# Mutating a minibinder against antibiotic biosynthesis monooxygenase

The target is antibiotic biosynthesis monooxygenase from Micromonospora.

Target sequence: MADAAIEAGQRYEDQVLALLPRHGGRVERRLRTDDAGTEVHVIRFDDRAGYEGFLVDPQRVALRAELGDAAPHTQVLEVHEV

Starting binder: SLLRALRRAFDRAIEILKELKEKYKNPGLDKLIKELKEFKEEFLERIEKGEDEDEKGMLVIIIIIRLFNPN

Predicted complex (target, then binder):
């Protein structure tokens, strides 16, 4: 039995990752557990401005707001050229 | 250096996944941890050899945790 929150989260992730190209971003690797409860996305942006633009993208913000209580908890590790 | 920063970030991500495995007792995280370790080595090797086309990019590792509410 699939958790409705997990299914909504997967749709959200698909939609959010689709926004990457307009911000100069791309997925280097997408990994997830078989139950889809945990995912790891390794993403590369051409520069920090692209990453910051992605974070404040109104469409991404709206998609996350639509999830409400189903919004996933995330931890972000930033690595960039000094 | 870039390689040290990348290795540290991948290692921290793996550490976080191990902590999640302990907290939620989810054996499915073993596969994810294994796959991330494999990707880490492949990615770092590519960077070390200079085969990465864009050394000026910014890498972001995002760990997404969907709540499992046992109530």
């Amino acid at each position: 039995m699939a958790d409705a929150a997990i299914e909504a989260g997967q749709r959200y992730e698909d939609q959010v990752l689709a926004l990457l190209p307009r911000h100069g971003g791309r997925v280097e690797r997408r990994l997830r557990t078989d139950d889809a409860g945990t995912e790891v996305h390794v993403i590369r942006f051409d520069d920090r401005a692209g990453y910051e633009g992605f974070l404040v993208d109104p469409q991404r913000v709206a998609l996350r707001a639509e999830l409400g209580d189903a919004a996933p908890h995330t931890q972000v590790l930033e690595v960039h050229e000094v | 250096s870039l390689l040290r920063a990348l290795r540290r970030a991948f290692d921290r991500a793996i550490e976080i996944l191990k902590e999640l495995k302990e907290k939620y007792k989810n054996p499915g995280l073993d596969k994810l941890i294994k796959e991330l370790k494999e990707f880490k080595e492949e990615f770092l090797e590519r960077i070390e050899k200079g085969e990465d086309e864009d050394e000026k990019g910014m890498l972001v590792i995002i760990i997404i945790i969907r709540l499992f509410n046992p109530n």

Every structure and binding outcome here is predicted by computation, and none has been measured.

## Step 1: L36D and I64A

Would you expect L36D with I64A to help the binder engage the target?

Result: No, predicted engagement seems unaffected. In the binder's second helix, D36 keeps target L31 but loses V40. In its strand, A64 gives up packing against target E13, E39, H41 and P72. The contacts do not explain this tolerance. The starting design remains the template, the design on which mutations are made.

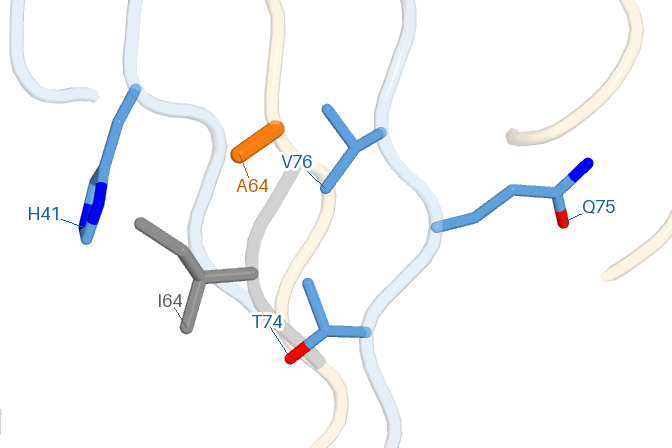
I64A near target H41, T74 and V76, with the old side chain gray, the new one orange and target residues blue. In every panel, a dashed line is a polar contact in that particular model; the description keeps to bonds found in a majority of the models.

## Step 2: I62M

Before you order I62M, does it hurt binding?

Result: No, it is predicted to be essentially neutral. This strand position keeps its backbone hydrogen bond to target H41 and its contact with V76, while trading T74 for I43 and F54. One hydrophobic fit seems to replace another, and the template stays.

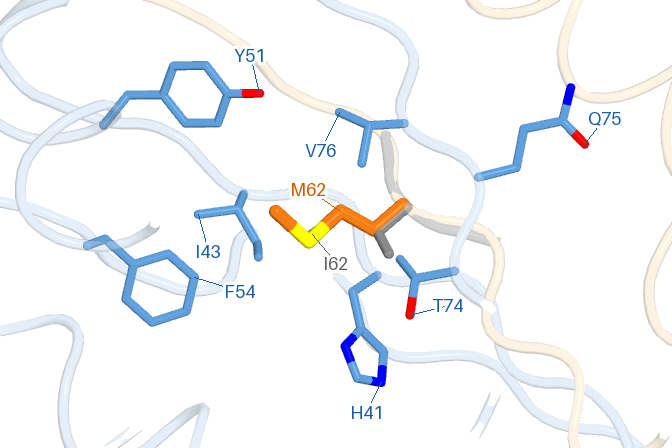
I62M among target I43, F54, T74 and V76.

## Step 3: A5M and M58Y

Is the A5M, M58Y variant a weaker or stronger partner?

Result: Apparently neither, as modelled. Position 5, in the first helix, only grazes the target with either side chain. Loop residue Y58 adds contact with target D47 and a hydrogen bond to E78, without evident benefit. Neither mutation is kept.

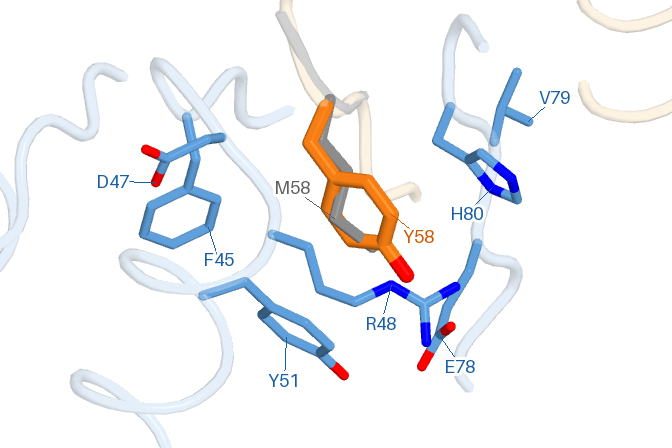
M58Y beside target D47, Y51 and E78.

## Step 4: L32A and L59I

Should L32A with L59I improve engagement?

Result: No, the prediction is about the same. A32 loses most of leucine's packing around target L31, T33 and V40, and I59 rests on target V79 instead of V42. New polar links, from binder N26 to target D35 and binder E35 to target R29, may compensate. The template is unchanged.

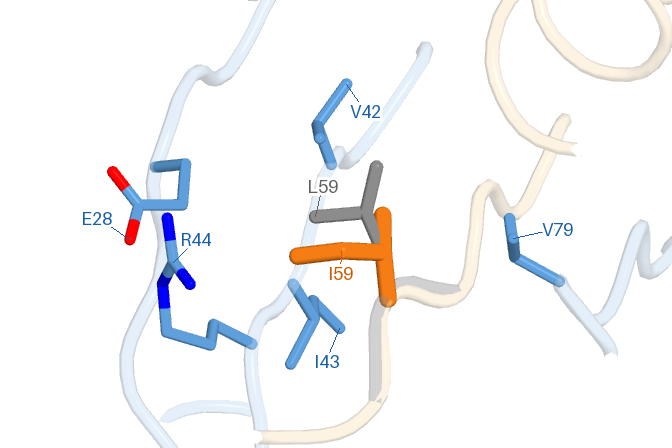
L59I near target V42, R44 and V79.

## Step 5: I62L and I64H

Is there a binding penalty for I62L with I64H?

Result: No, the pair is computed to be roughly neutral. L62 reproduces isoleucine's contacts, and H64 adds hydrogen bonds to target H41 and T74. Such bonds replace bonds to water, which may limit their value. Both mutations are set aside.

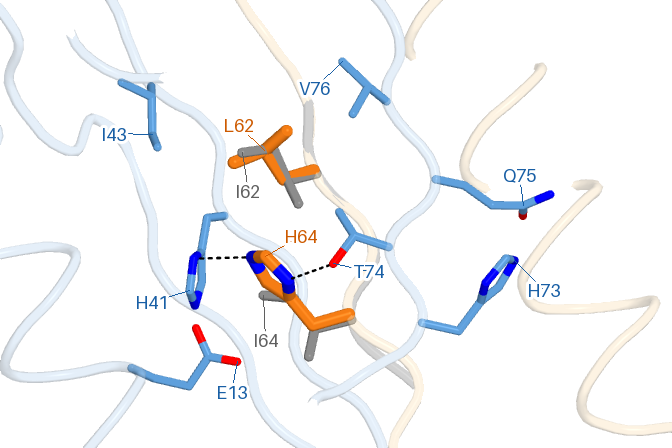
I62L and I64H with target E13, H41, T74 and V76.

## Step 6: L29Q and I62T

Do L29Q and I62T make a weaker or stronger partner?

Result: Neither, the prediction suggests. Both polar replacements fit loosely: Q29 only brushes target T33 and T38, while T62 loses firm packing and the backbone bond to target H41. Why this costs so little is unclear. The template stands.

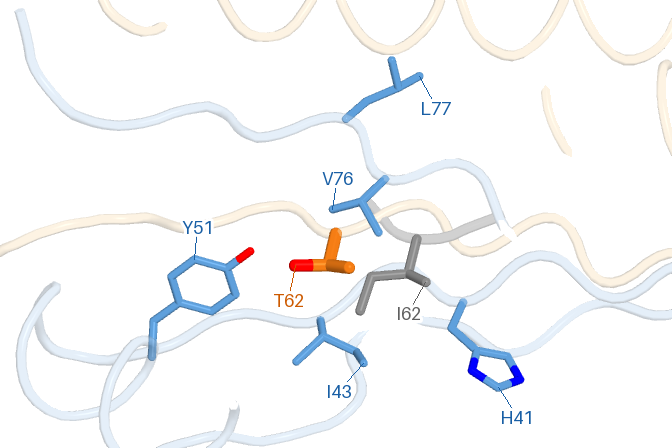
I62T near target H41, I43 and V76.

## Step 7: I61L

Would you expect I61L to help?

Result: No, modelled engagement is much the same, although the pose shifts. The backbone at position 61 pairs with target V79 instead of L77, and leucine lies against target V42 and R44. Binder V60 takes over M58's bond to target F45. The strand appears able to slide into another register, or alignment of paired residues. I61L is not kept.

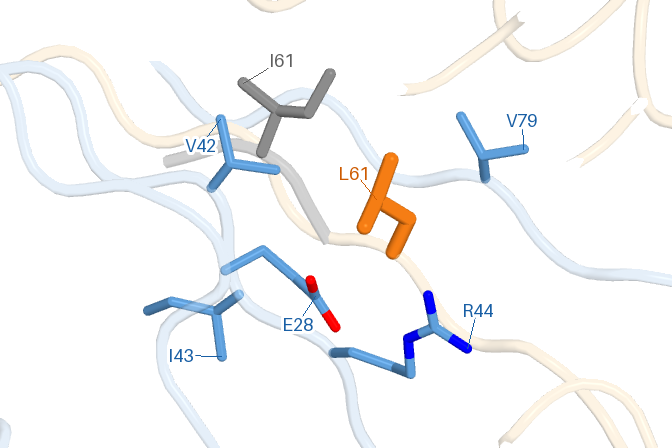
I61L beside target V42, R44 and V79.

## Step 8: L36Y and L59W

Before L36Y and L59W go on the order sheet, do they hurt binding?

Result: No, they should be essentially neutral. Y36 touches target L31 and V40 just as leucine does, and W59 lies against target R44 and V79 while losing V42. The larger rings seem to find little extra to hold, and the template stays.

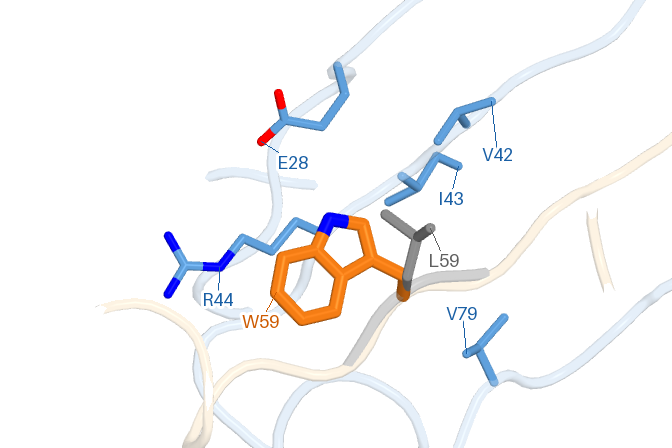
L59W near target V42, R44 and V79.

## Step 9: R66K

Is the R66K variant a weaker or stronger partner?

Result: Stronger, according to the prediction. R66 contacts target I6 and G9 and forms a salt bridge with E39. K66 instead forms a salt bridge with target E13, packs against H41, P72 and T74, and bonds to the backbone of E39.

The pose shifts so that K66 fills the site previously held by binder I64, and V60 replaces M58 opposite target F45. The strand has slid by two residues. A similar slide brings no gain in step 7, so the benefit plausibly comes from how lysine suits this site, with a hydrocarbon stem for packing and a charged tip for target E13. R66K enters the template.

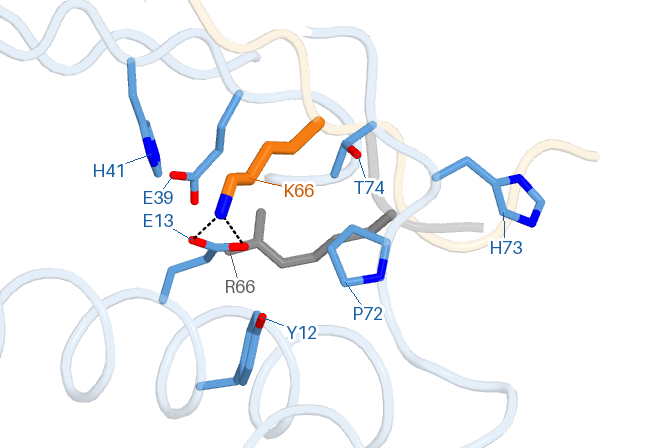
R66K with target E13, E39, H41, P72 and T74.

## Step 10: L36V

Would you expect L36V to aid engagement?

Result: No, computed engagement seems unaffected. The shorter valine keeps target V40 but no longer reaches L31. Together with the aspartate and tyrosine variants, this suggests a permissive position. The template retains L36.

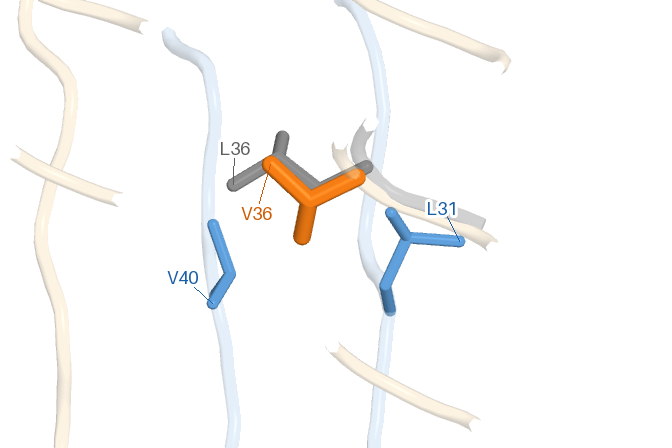
L36V beside target L31 and V40.

## Step 11: L2F and L59K

Does binding suffer with L2F and L59K?

Result: No, it is actually predicted to improve. L2 only skims target V79, whereas the larger F2 covers V79, H80 and E81. K59 keeps the backbone bond to target E81 and adds a salt bridge and further hydrogen bonding there, despite lying near the positive target R44. Either mutation could help secure the end of the target chain, and both join the template.

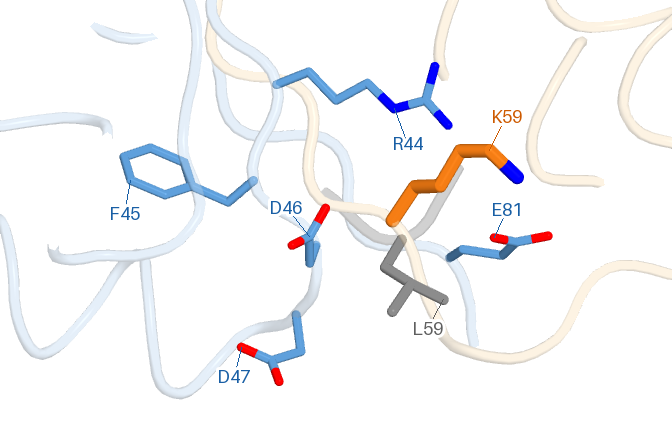
L59K near target R44, D47 and E81.

## Step 12: F39V and K59D

Is the partnership weaker or stronger with F39V and K59D?

Result: Weaker, as modelled. F39 spans target E28, R29 and V42, but valine reaches only R29. D59 forms a salt bridge with target R44 while losing its hold on E81, backbone bond included. Either loss could outweigh the new charge pair. The template keeps F39 and K59.

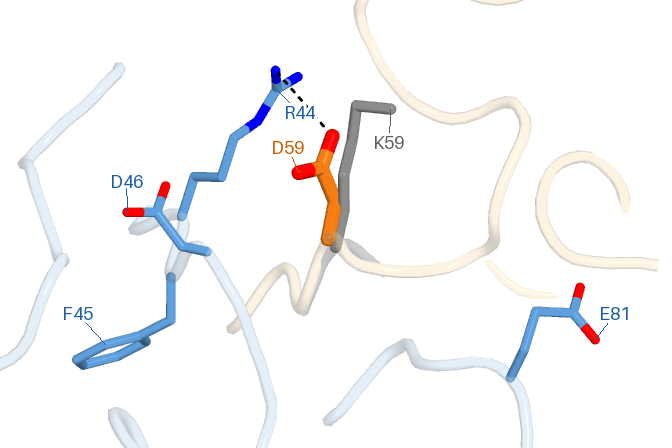
K59D with target R44 and E81.

## Step 13: R46L and L67I

Should R46L with L67I help the binder?

Result: No, little change in engagement is expected. L46 loses the salt bridge to target E28, suggesting that this pair is dispensable. I67 preserves the backbone bond to target H73, which either side chain can support. Neither mutation is carried forward.

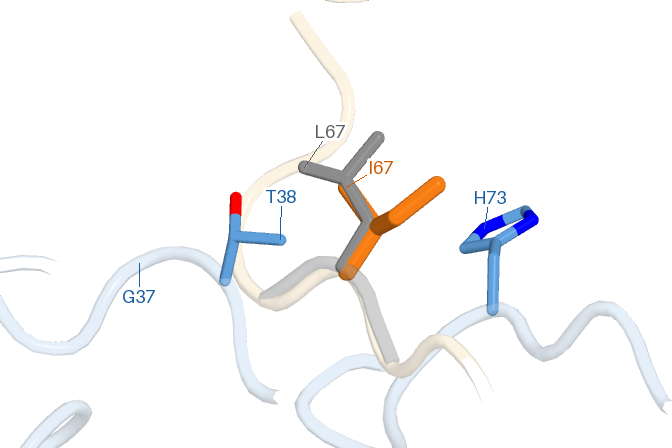
L67I near target G37, T38 and H73.

## Step 14: I47E and I64A

Before you order I47E with I64A, does the pair hurt binding?

Result: No, the prediction is that it helps. I47 hardly reaches target R44, whereas E47 forms a salt bridge with it. A64 sheds packing against target T74 and V76 but keeps its backbone bond to H41. The charge pair is the more obvious explanation, although neither mutation is tested alone. Because the strand has slid, I64A also removes different contacts here than in step 1. Both mutations enter the template.

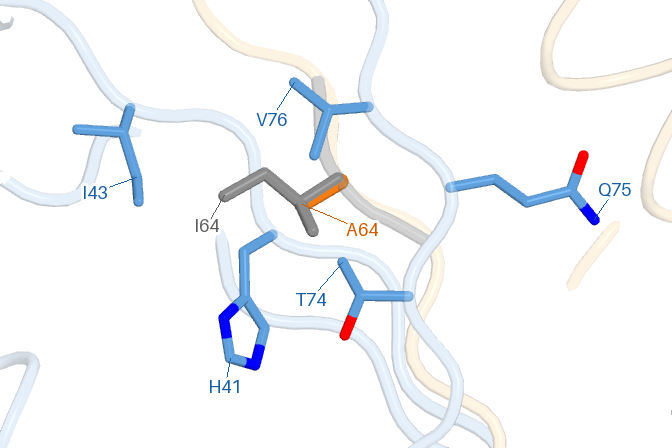
I64A beside target H41, T74 and V76.

## Step 15: F43Y and I65V

Is the F43Y, I65V variant weaker or stronger?

Result: Apparently neither, by computation. Y43 still lies against target E28, and V65 still pairs with the backbone of target Q75. These conservative swaps seem to preserve each position's role. The template is unchanged.

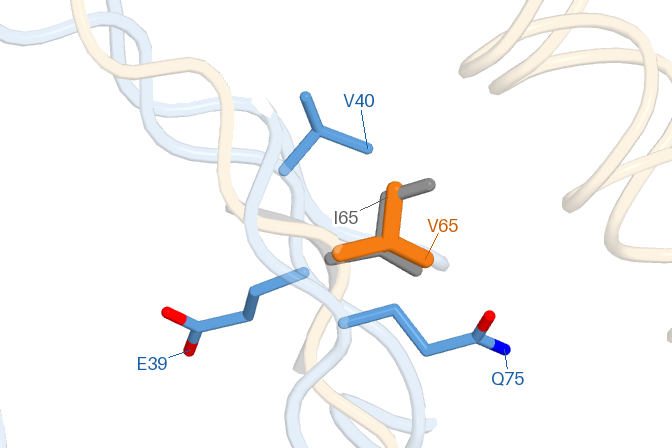
I65V near target E39, V40 and Q75.

## Step 16: K31M and A64T

Would you expect K31M with A64T to help?

Result: No, predicted engagement holds level. M31 loses the salt bridge to target D34, while T64 regains contact with target T74 and V76. The effects may cancel, or both may be small. The template keeps K31 and A64.

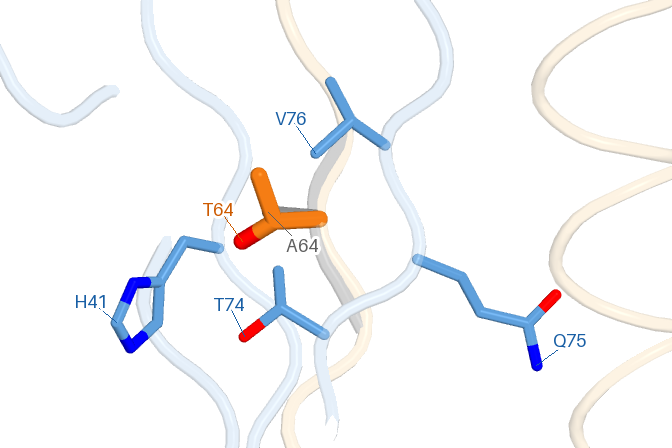
A64T with target H41, T74 and V76.

## Step 17: K31E and L36M

Do K31E and L36M harm binding?

Result: No, they are modelled as essentially neutral. M36 maintains packing against target L31 and V40. E31 has no lasting target contact, again suggesting that the bridge to target D34 matters little. Neither mutation is adopted.

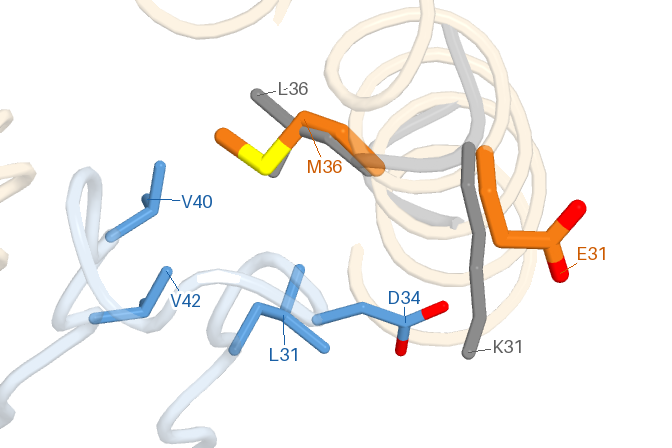
K31E and L36M near target L31, D34 and V40.

## Step 18: F43Q and V60L

Do F43Q and V60L give a weaker or stronger partner?

Result: Weaker, the prediction indicates. Q43 only brushes target E28, where phenylalanine packs. L60 keeps its backbone bond to target F45 but loses R48, and neighboring binder K59 loses packing against target R44 and E81, plus a hydrogen bond to E81. The missing ring, the disturbed loop or both may be responsible. The template stays.

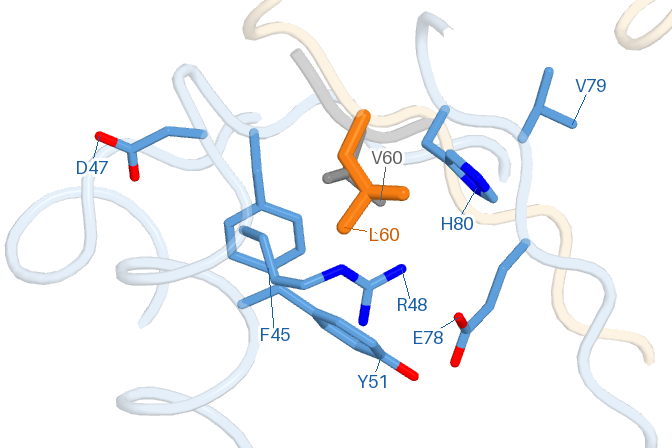
V60L among target F45, R48, Y51 and H80.

## What this target wants from a binder

The best design is the template from step 14, carrying L2F, I47E, L59K, I64A and R66K. It is predicted to be a far better partner than the starting binder, with a confidently modelled interface.

Final sequence: SFLRALRRAFDRAIEILKELKEKYKNPGLDKLIKELKEFKEEFLEREEKGEDEDEKGMKVIIIAIKLFNPN

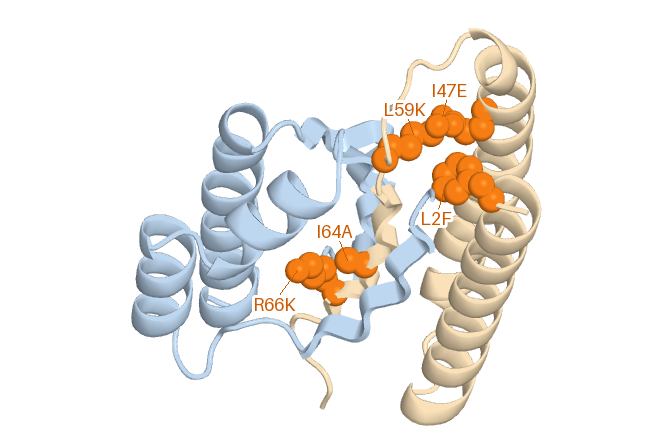
The final complex, with the target pale blue, the binder pale orange and side chains that differ from the start as orange spheres.

The predictions favor a binder strand, at positions 60 to 67, that pairs its backbone with target E39 to F45 on one side and H73 to V79 on the other. In the favored register, binder V60 and I62 supply hydrophobic packing around target Y51, position 64 can be small, and F68 lies against target G9, E13 and P72.

They also favor specific charge pairs: lysine at 66 for target E13, lysine at 59 for target E81, and glutamate at 47 for target R44. Only the first is supported by a mutation made alone. On the helices, the favored design sets aromatic F2 against target V79 to E81, and F39 and F43 around target E28, while binder L6, F10 and L17 cover target V79, V42 and V40, respectively.

Binder positions 31, 36 and 46 appear tolerant, and extra bulk or hydrogen bonds do not reliably help. The predictions advise against shrinking F39 while making position 59 acidic, and against removing the ring at 43 while enlarging V60. Both combinations sacrifice aromatic packing near target E28 and loosen the modelled hold on target E81.